# A nanobody interface on a DUF6673 domain-containing protein

The target, a DUF6673 domain-containing protein from Oscillospiraceae, had this sequence: MRINGVELPLDLYDLETAGRVQKALCNLSQELGALERKDVDWCESLREQMGAICRFFDTAFGKGTARRLFGRRQNLRSGYDAVNEFFRAFYEIRSRPDML

The starting nanobody had this sequence: QVQLQESGGGLVQAGGSLRLSCAASGSTFSSYPPGWYRQAPGKEREFVAAILSILLTAYADSVKGRFTISRDNAKNTVYLQMNSLKPEDTAVYYCAVFNLNSGFLDYWGQGTQVTVSS

Predicted structure:
């Protein structure tokens, strides 16, 4: 798949790829779940959310992926747009083999 | 083992609203993020919406701005609020959960029919 001009190979039948994606999803779910239970100020919440998104892409696709996707100037809207693109593709792939 | 039960489908005129519910038993949505899928007659099943956390939701482009996914962890229930419905939204809607530990969509509901008349 391609996001922001970056090629992100997503072959969930490849065991190494599936393992990295699984770990990245588990980590993202844990990090955002912990954050939604925190009482932190607005700016800290934004920073933590963007950090979790960056770690997600680096875990799933390798070190430096978030820098390639977002550059040095990180934008939370761009971060969520990228995650939404990933989830759309991911859920489409997962629904086909398991449909019935 | 997770069991899912959808409700809230029905017949509605275009422009109307419906709210779908999916109650889970046997586990929580923390390890099993829920989503909604739909399948119209003669078409492939398509992704509608998913919620990984209250901070992270995803939508298909065709429903953005009209549909809202939410969840109530106390009731172990996920919702799909569908506003500004169009005849193209007519489909069987399925609740499904993704097992973060297995990497698969392991559990599906039986589906609920949504019919939008013009």
């Amino acid at each position: 798949m391609r996001i922001n001009g970056v090629e992100l190979p997503l072959d969930l039948y490849d065991l190494e790829t599936a393992g990295r994606v699984q770990k990245a999803l588990c980590n993202l779910s844990q990090e955002l779940g912990a954050l939604e239970r925190k009482d932190v100020d607005w700016c800290e919440s934004l920073r933590e959310q963007m950090g979790a998104i960056c770690r997600f892409f680096d875990t799933a696709f390798g070190k430096g992926t978030a820098r390639r996707l977002f550059g040095r100037r990180q934008n939370l809207r761009s971060g969520y747009d990228a995650v939404n693109e990933f989830f759309r593709a991911f859920y489409e792939i997962r629904s086909r083999p398991d449909m019935l | 083992q997770v069991q899912l039960q959808e409700s809230g489908g029905g017949l509605v005129q275009a422009g109307g609203s419906l709210r779908l519910s999916c109650a889970a038993s046997g586990s929580t949505f923390s390890s099993y993020p829920p989503g909604w899928y739909r399948q119209a007659p003669g078409k492939e099943r398509e992704f509608v919406a998913a919620i990984l956390s209250i901070l992270l939701t995803a939508y298909a482009d065709s429903v953005k701005g009209r549909f809202t996914i939410s969840r109530d962890n106390a009731k172990n229930t996920v919702y799909l609020q569908m506003n500004s419905l169009k005849p193209e939204d007519t489909a069987v809607y399925y609740c499904a959960v993704f097992n973060l530990n297995s990497g698969f969509l392991d559990y599906w509901g039986q589906g609920t029919q949504v019919t939008v008349s013009s």

The site was largely helical. The nanobody's CDR2 loop lay against target Leu28, Leu32, Glu36, Tyr80 and Phe87, its CDR3 against target Leu25, Phe90, Tyr91 and Arg94, and its framework reached the target loop at Ser95 and Arg96. All structures and binding effects reported here were computed, not measured. Numbering runs sequentially along each chain rather than by an antibody scheme, and residues are the nanobody's unless identified as the target's.

## The CDR3 and CDR1 face

The first candidate combined p.Phe98Leu, p.Leu100Phe and p.Phe104Trp in CDR3, and the predicted binding call was no change. Leu98 kept contact with target Phe90 and Tyr91 but lost target Leu25. Phe100 added a backbone hydrogen bond to target Gln22, and Trp104 reached target Tyr13. Gains and losses may have cancelled, and the starting sequence remained the working design.

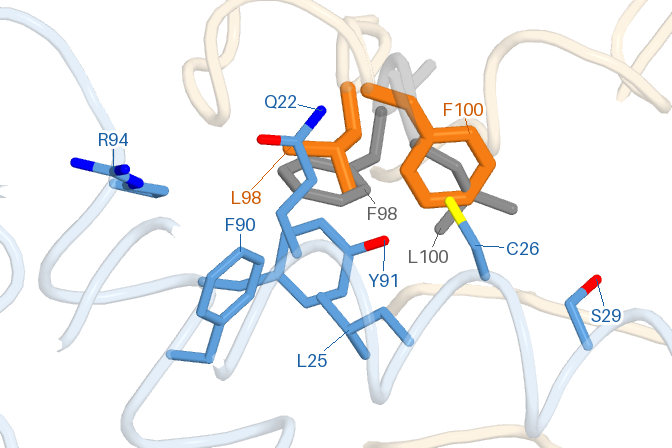
Mutations p.Leu100Phe and p.Phe98Leu near target Leu25, Cys26, Phe90 and Tyr91, with old side chains in gray, new ones in orange and target residues in blue. Dashes in these pictures mark polar contacts in a single prediction; the description keeps to bonds found in a majority of the models.

The CDR3 mutation p.Asn101Arg was classified as neutral for predicted affinity and was not kept. Both residues bonded to target Gln22 through a backbone hydrogen bond, which probably made side-chain identity unimportant.

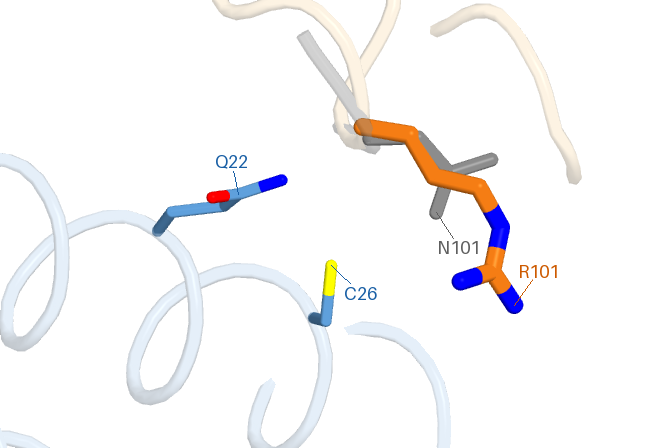
Mutation p.Asn101Arg beside target Gln22 and Cys26.

With p.Pro33Leu and p.Pro34Ala in CDR1 and p.Phe104Leu in CDR3, binding was expected to strengthen. Pro33 had only grazed target Tyr91, whereas Leu33 packed against target Phe87, Phe90 and Tyr91 and formed a backbone hydrogen bond to the last. Ala34 made little contact. Leu104 exchanged packing on target Arg94 for a backbone hydrogen bond and reached target Ala18, while Asp106 gained a salt bridge to that arginine. Better coverage of the aromatic patch was a plausible cause, although no mutation was isolated. This became the working design.

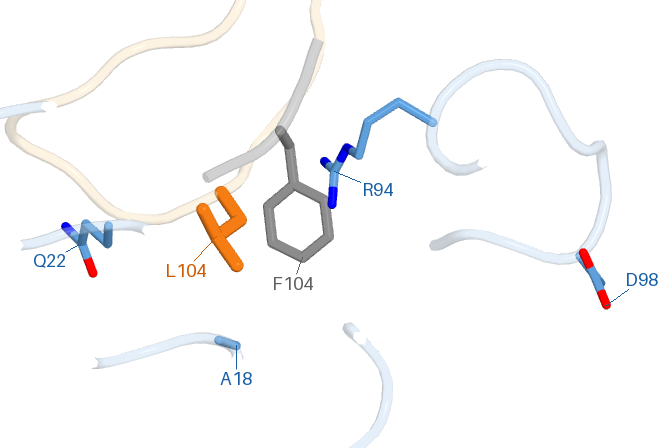
Mutation p.Phe104Leu among target Ala18, Gln22 and Arg94.

## CDR2 and CDR3 along the helices

According to the model, p.Leu52Tyr with p.Leu100Ser likely diminished binding. In CDR2, Tyr52 retained target Leu28 and Phe87 but lost target Ser29. The small, polar Ser100 kept only target Cys26, giving up target Leu25 and the bond to target Gln22. Either change could have loosened the fit, and the pair was discarded.

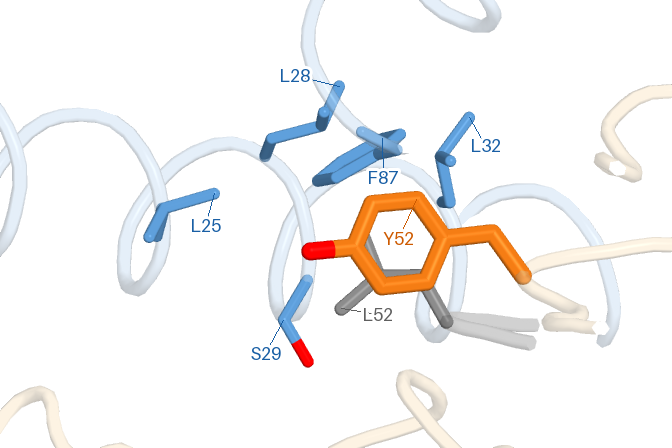
Mutation p.Leu52Tyr near target Leu28, Ser29 and Phe87.

The computed call for p.Leu56Ser in CDR2 was a loss. Leu56 had occupied a hydrophobic pocket formed by target Leu28, Leu32, Tyr80, Val83 and Phe87. Serine offered a hydrogen bond to target Asn84 instead, apparently poor compensation for the lost burial. Leucine stayed.

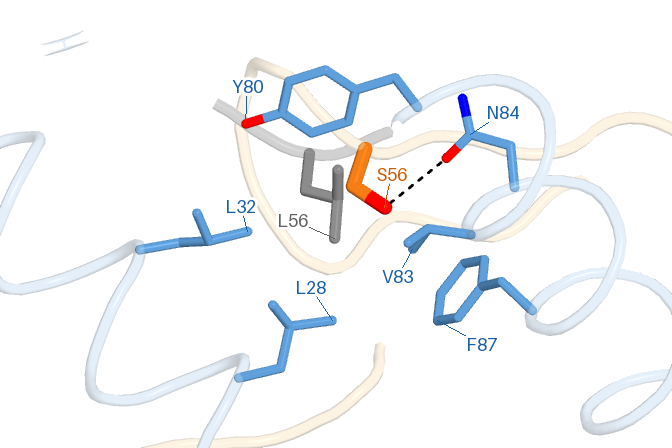
Mutation p.Leu56Ser amid target Leu28, Leu32, Tyr80, Val83, Asn84 and Phe87.

A candidate carrying p.Ser53Ile, p.Phe98Leu and p.Ser102Asn was classed as neutral in predicted affinity. In CDR2, Ile53 traded a hydrogen bond to target Glu36 for packing on target Leu32. Leu98 held target Phe90 but lost target Leu25 and Arg94, and position 102 remained peripheral. New contacts from Leu55, Thr57 and Ala58 may have offset the losses. The working design was unchanged.

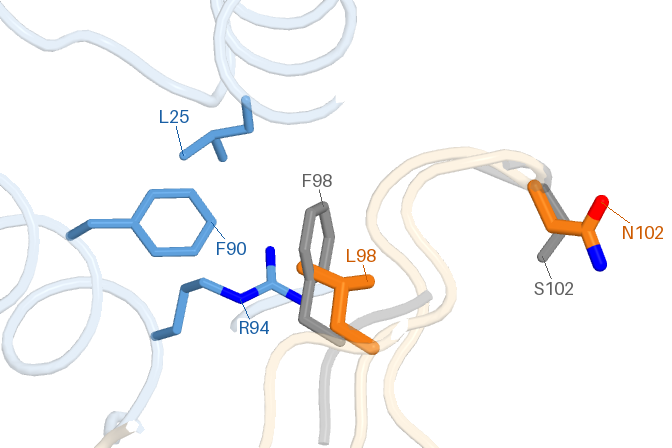
Mutations p.Phe98Leu and p.Ser102Asn, shown with target Leu25, Phe90 and Arg94.

When p.Phe98Tyr and p.Asn101Arg were applied together, binding was predicted to strengthen, and both were carried forward. Tyr98 stayed against target Phe90 and Arg94 but lost target Leu25. Arg101 formed a backbone hydrogen bond to target Gln22, which Asn101 only brushed in this background. The contacts did not clearly explain the gain, and the arginine alone had earlier appeared neutral.

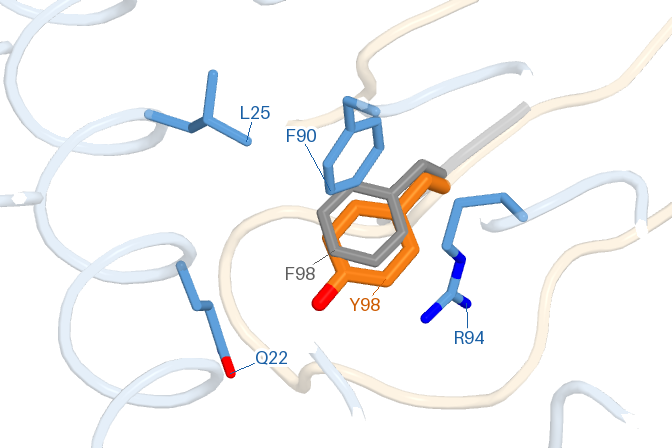
Mutation p.Phe98Tyr near target Leu25, Phe90 and Arg94.

On this new working design, the model indicated that p.Leu56Ser likely diminished binding greatly. Serine scarcely reached the pocket walls that leucine had packed against, and this time made no bond to target Asn84. It was rejected.

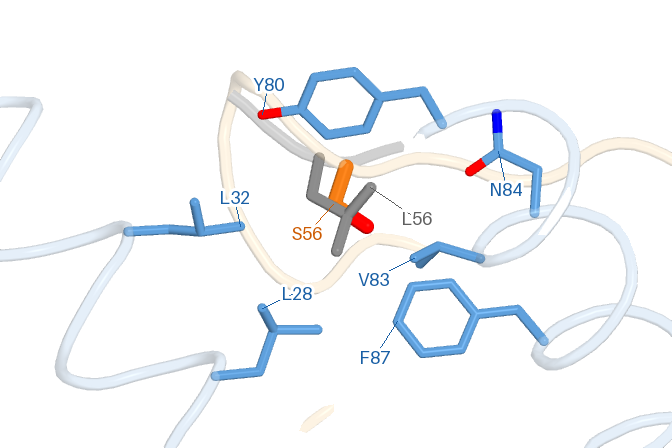
Mutation p.Leu56Ser facing target Leu28, Leu32, Tyr80, Val83 and Phe87.

For p.Leu52Gln, the predicted call was a loss. Glutamine hydrogen-bonded to target Ser29 and kept target Phe87 but lost target Leu28. A polar amide probably suited this largely nonpolar surface less well than leucine, which was retained.

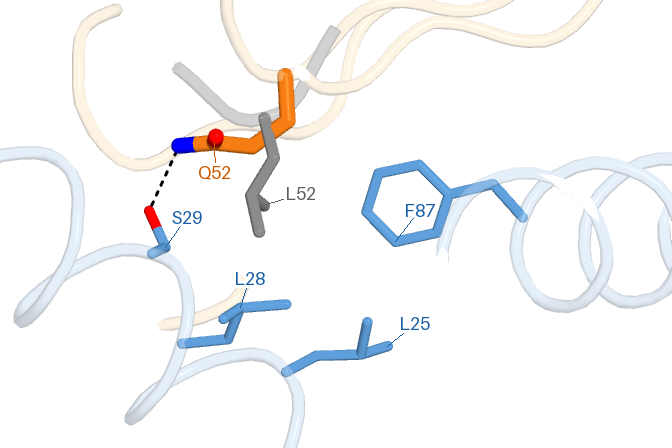
Mutation p.Leu52Gln beside target Leu28, Ser29 and Phe87.

The pair p.Leu56Ser and p.Leu100Ile was classified as strongly reducing predicted affinity and was dropped. Ile100 preserved packing on target Leu25 and Cys26 but not the bond to target Gln22. Ser56 again left the pocket largely unfilled, and had produced a large computed loss by itself.

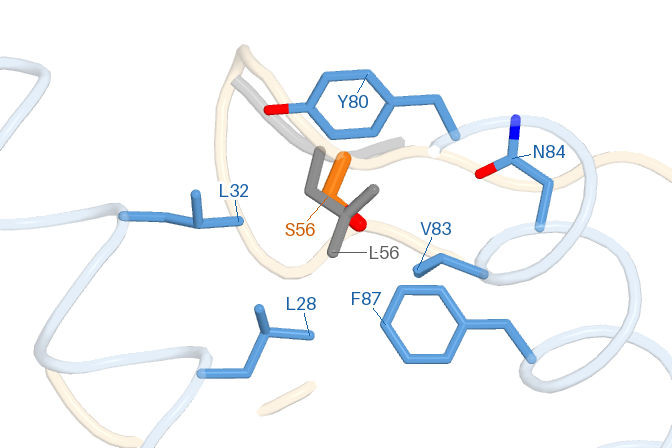
Mutation p.Leu56Ser at the pocket lined by target Leu28, Leu32, Tyr80, Val83 and Phe87.

## Loop positions around target Glu36 and Arg94

With p.Ile54Pro, p.Tyr98Phe and p.Leu100Ile, binding was expected to weaken. Pro54, in CDR2, still touched target Glu36 but lost the backbone hydrogen bond, consistent with proline's lack of an amide hydrogen. Phe98 added target Tyr91, and Ile100 kept leucine's contacts. The lost bond was a possible but unisolated cause, and the working design stood.

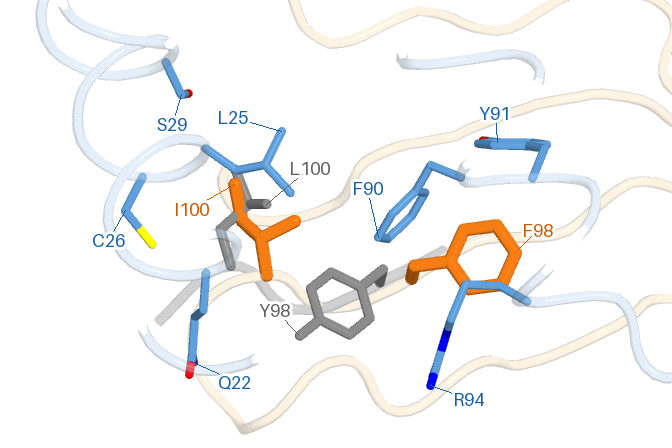
Mutations p.Leu100Ile and p.Tyr98Phe near target Leu25, Cys26, Phe90, Tyr91 and Arg94.

By the model's account, p.Tyr98Pro likely caused a large loss of binding. Proline kept target Phe90 but lost target Arg94. Because Leu98 had also lacked that contact in a neutral candidate, proline's short reach or backbone constraint probably contributed. It was not adopted.

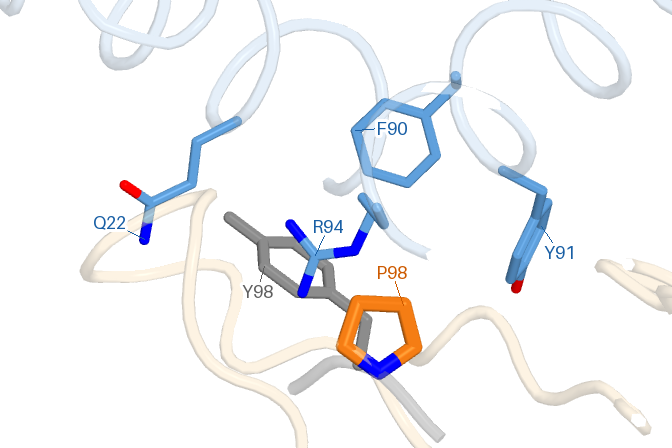
Mutation p.Tyr98Pro beside target Phe90 and Arg94.

The computed call for p.Leu52Met, p.Ser53Thr and p.Tyr59Phe, all in CDR2, was a loss. Met52 extended leucine's contacts to target Leu25, but Thr53 packed on target Leu32 instead of bonding to target Glu36, and Phe59 lost backbone hydrogen bonds to target Asn84 and Arg88. The polar losses may have outweighed the added packing, and none was kept.

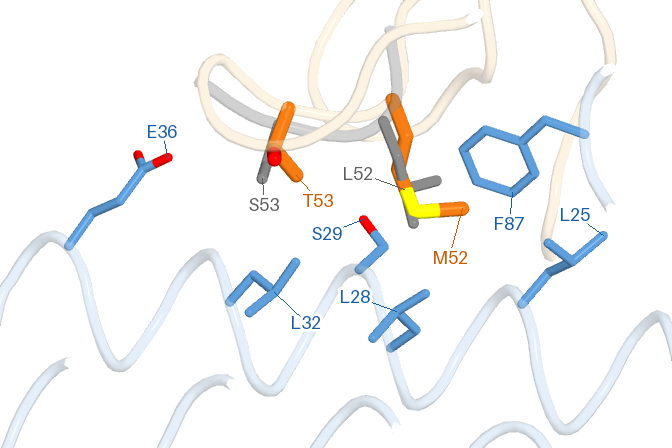
Mutations p.Leu52Met and p.Ser53Thr near target Leu25, Leu28, Leu32 and Glu36.

The combination of p.Ile54Val, p.Leu55Asp and p.Gly103Arg was classed as sharply lowering predicted affinity and was discarded. Val54 nearly lost contact with target Glu36. Leu55 had packed on target Leu32, Leu35, Glu36 and Gln49, with backbone bonds to target Glu36 and Tyr80, whereas Asp55 only rested against the tyrosine. Position 103 stayed marginal. A carboxylate beside nonpolar residues and a glutamate was a likely liability.

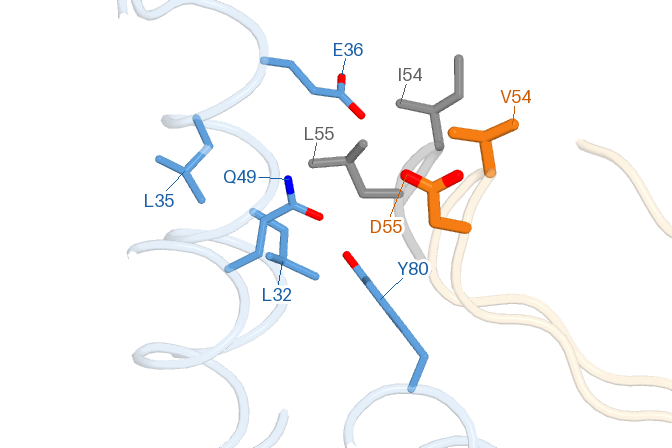
Mutations p.Leu55Asp and p.Ile54Val near target Leu32, Leu35, Glu36, Gln49 and Tyr80.

When p.Ser53Asp, p.Tyr98Phe and p.Asp106Gly were applied, binding was predicted to strengthen, and this became the working design. Asp53 replaced a hydrogen bond with a like charge near target Glu36, and Gly106 gave up the CDR3 salt bridge to target Arg94. However, Phe98 added target Tyr91, while framework Arg45 and Phe47 gained target Ser95 and Phe87, respectively. These contacts may have compensated, but the source of the gain was unresolved.

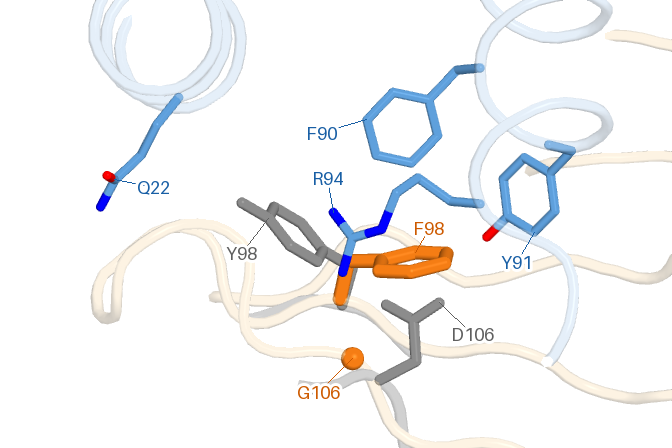
Mutations p.Tyr98Phe and p.Asp106Gly near target Phe90, Tyr91 and Arg94.

The model indicated that the reversion p.Asp53Ser likely enhanced binding, and it was kept. Serine removed the like-charge pairing and restored the hydrogen bond to target Glu36, while Ile54 regained its backbone bond to the same residue. This single change suggested that the preceding candidate had improved despite its aspartate.

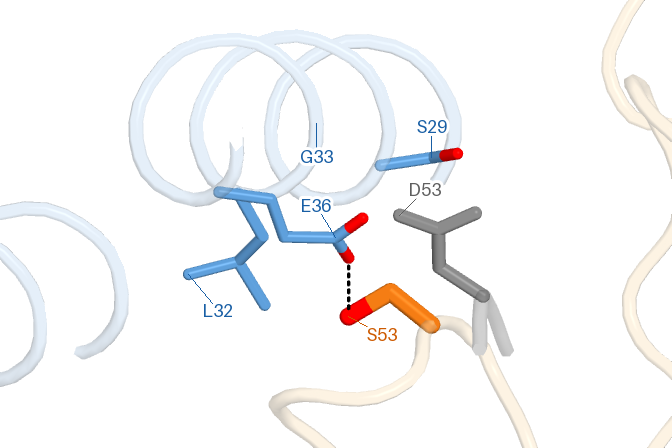
Mutation p.Asp53Ser beside target Leu32 and Glu36.

For p.Phe29Leu, p.Ile54Pro and p.Leu100Ile, the predicted call was no change, so the working design stayed. Position 29 in CDR1 made no stable contact either way, and Ile100 matched leucine. Pro54 and Ser53 both lacked their bonds to target Glu36, while Gly103 gained a backbone bond to target Gln22. The contacts did not fully explain this tolerance, which showed that Pro54 did not always bring a computed loss.

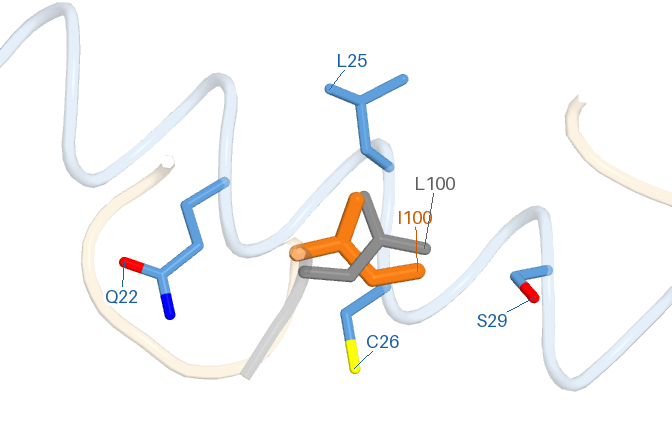
Mutation p.Leu100Ile near target Gln22, Leu25 and Cys26.

## The complete interface

The best design came from the Ser53 reversion and had this sequence: QVQLQESGGGLVQAGGSLRLSCAASGSTFSSYLAGWYRQAPGKEREFVAAILSILLTAYADSVKGRFTISRDNAKNTVYLQMNSLKPEDTAVYYCAVFNLRSGLLGYWGQGTQVTVSS

It differed from the start by p.Pro33Leu, p.Pro34Ala, p.Asn101Arg, p.Phe104Leu and p.Asp106Gly. Its predicted binding was far better, and its interface was modelled with confidence.

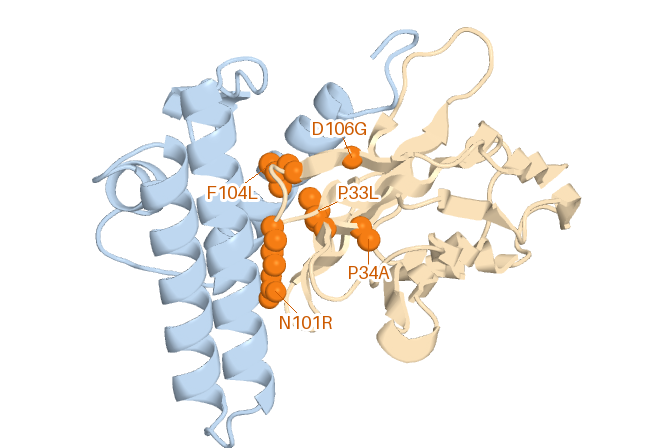
The final complex, with the target in pale blue, the nanobody in pale orange and side chains that differ from the start as orange spheres.

The predictions favored hydrophobic coverage of the target's helices. Leu56 in the pocket bounded by target Leu28, Leu32, Tyr80, Val83 and Phe87 had the clearest support, flanked by Leu52 and Leu55. Leu33, Phe47 and Phe98 covered the target's aromatic patch of Phe87, Phe90 and Tyr91, although position 98 also accommodated tyrosine or leucine. Leu100 and Leu104 packed around target Leu25, with isoleucine or phenylalanine tolerated at 100 in combinations. At the edges, the models favored a small hydrogen-bond donor at 53 for target Glu36, and placed framework Arg45 against target Ser95, Arg96 and Asp98. They disfavored serine at 56, glutamine at 52, proline at 98 and aspartate near target Glu36, at 53 and probably at 55.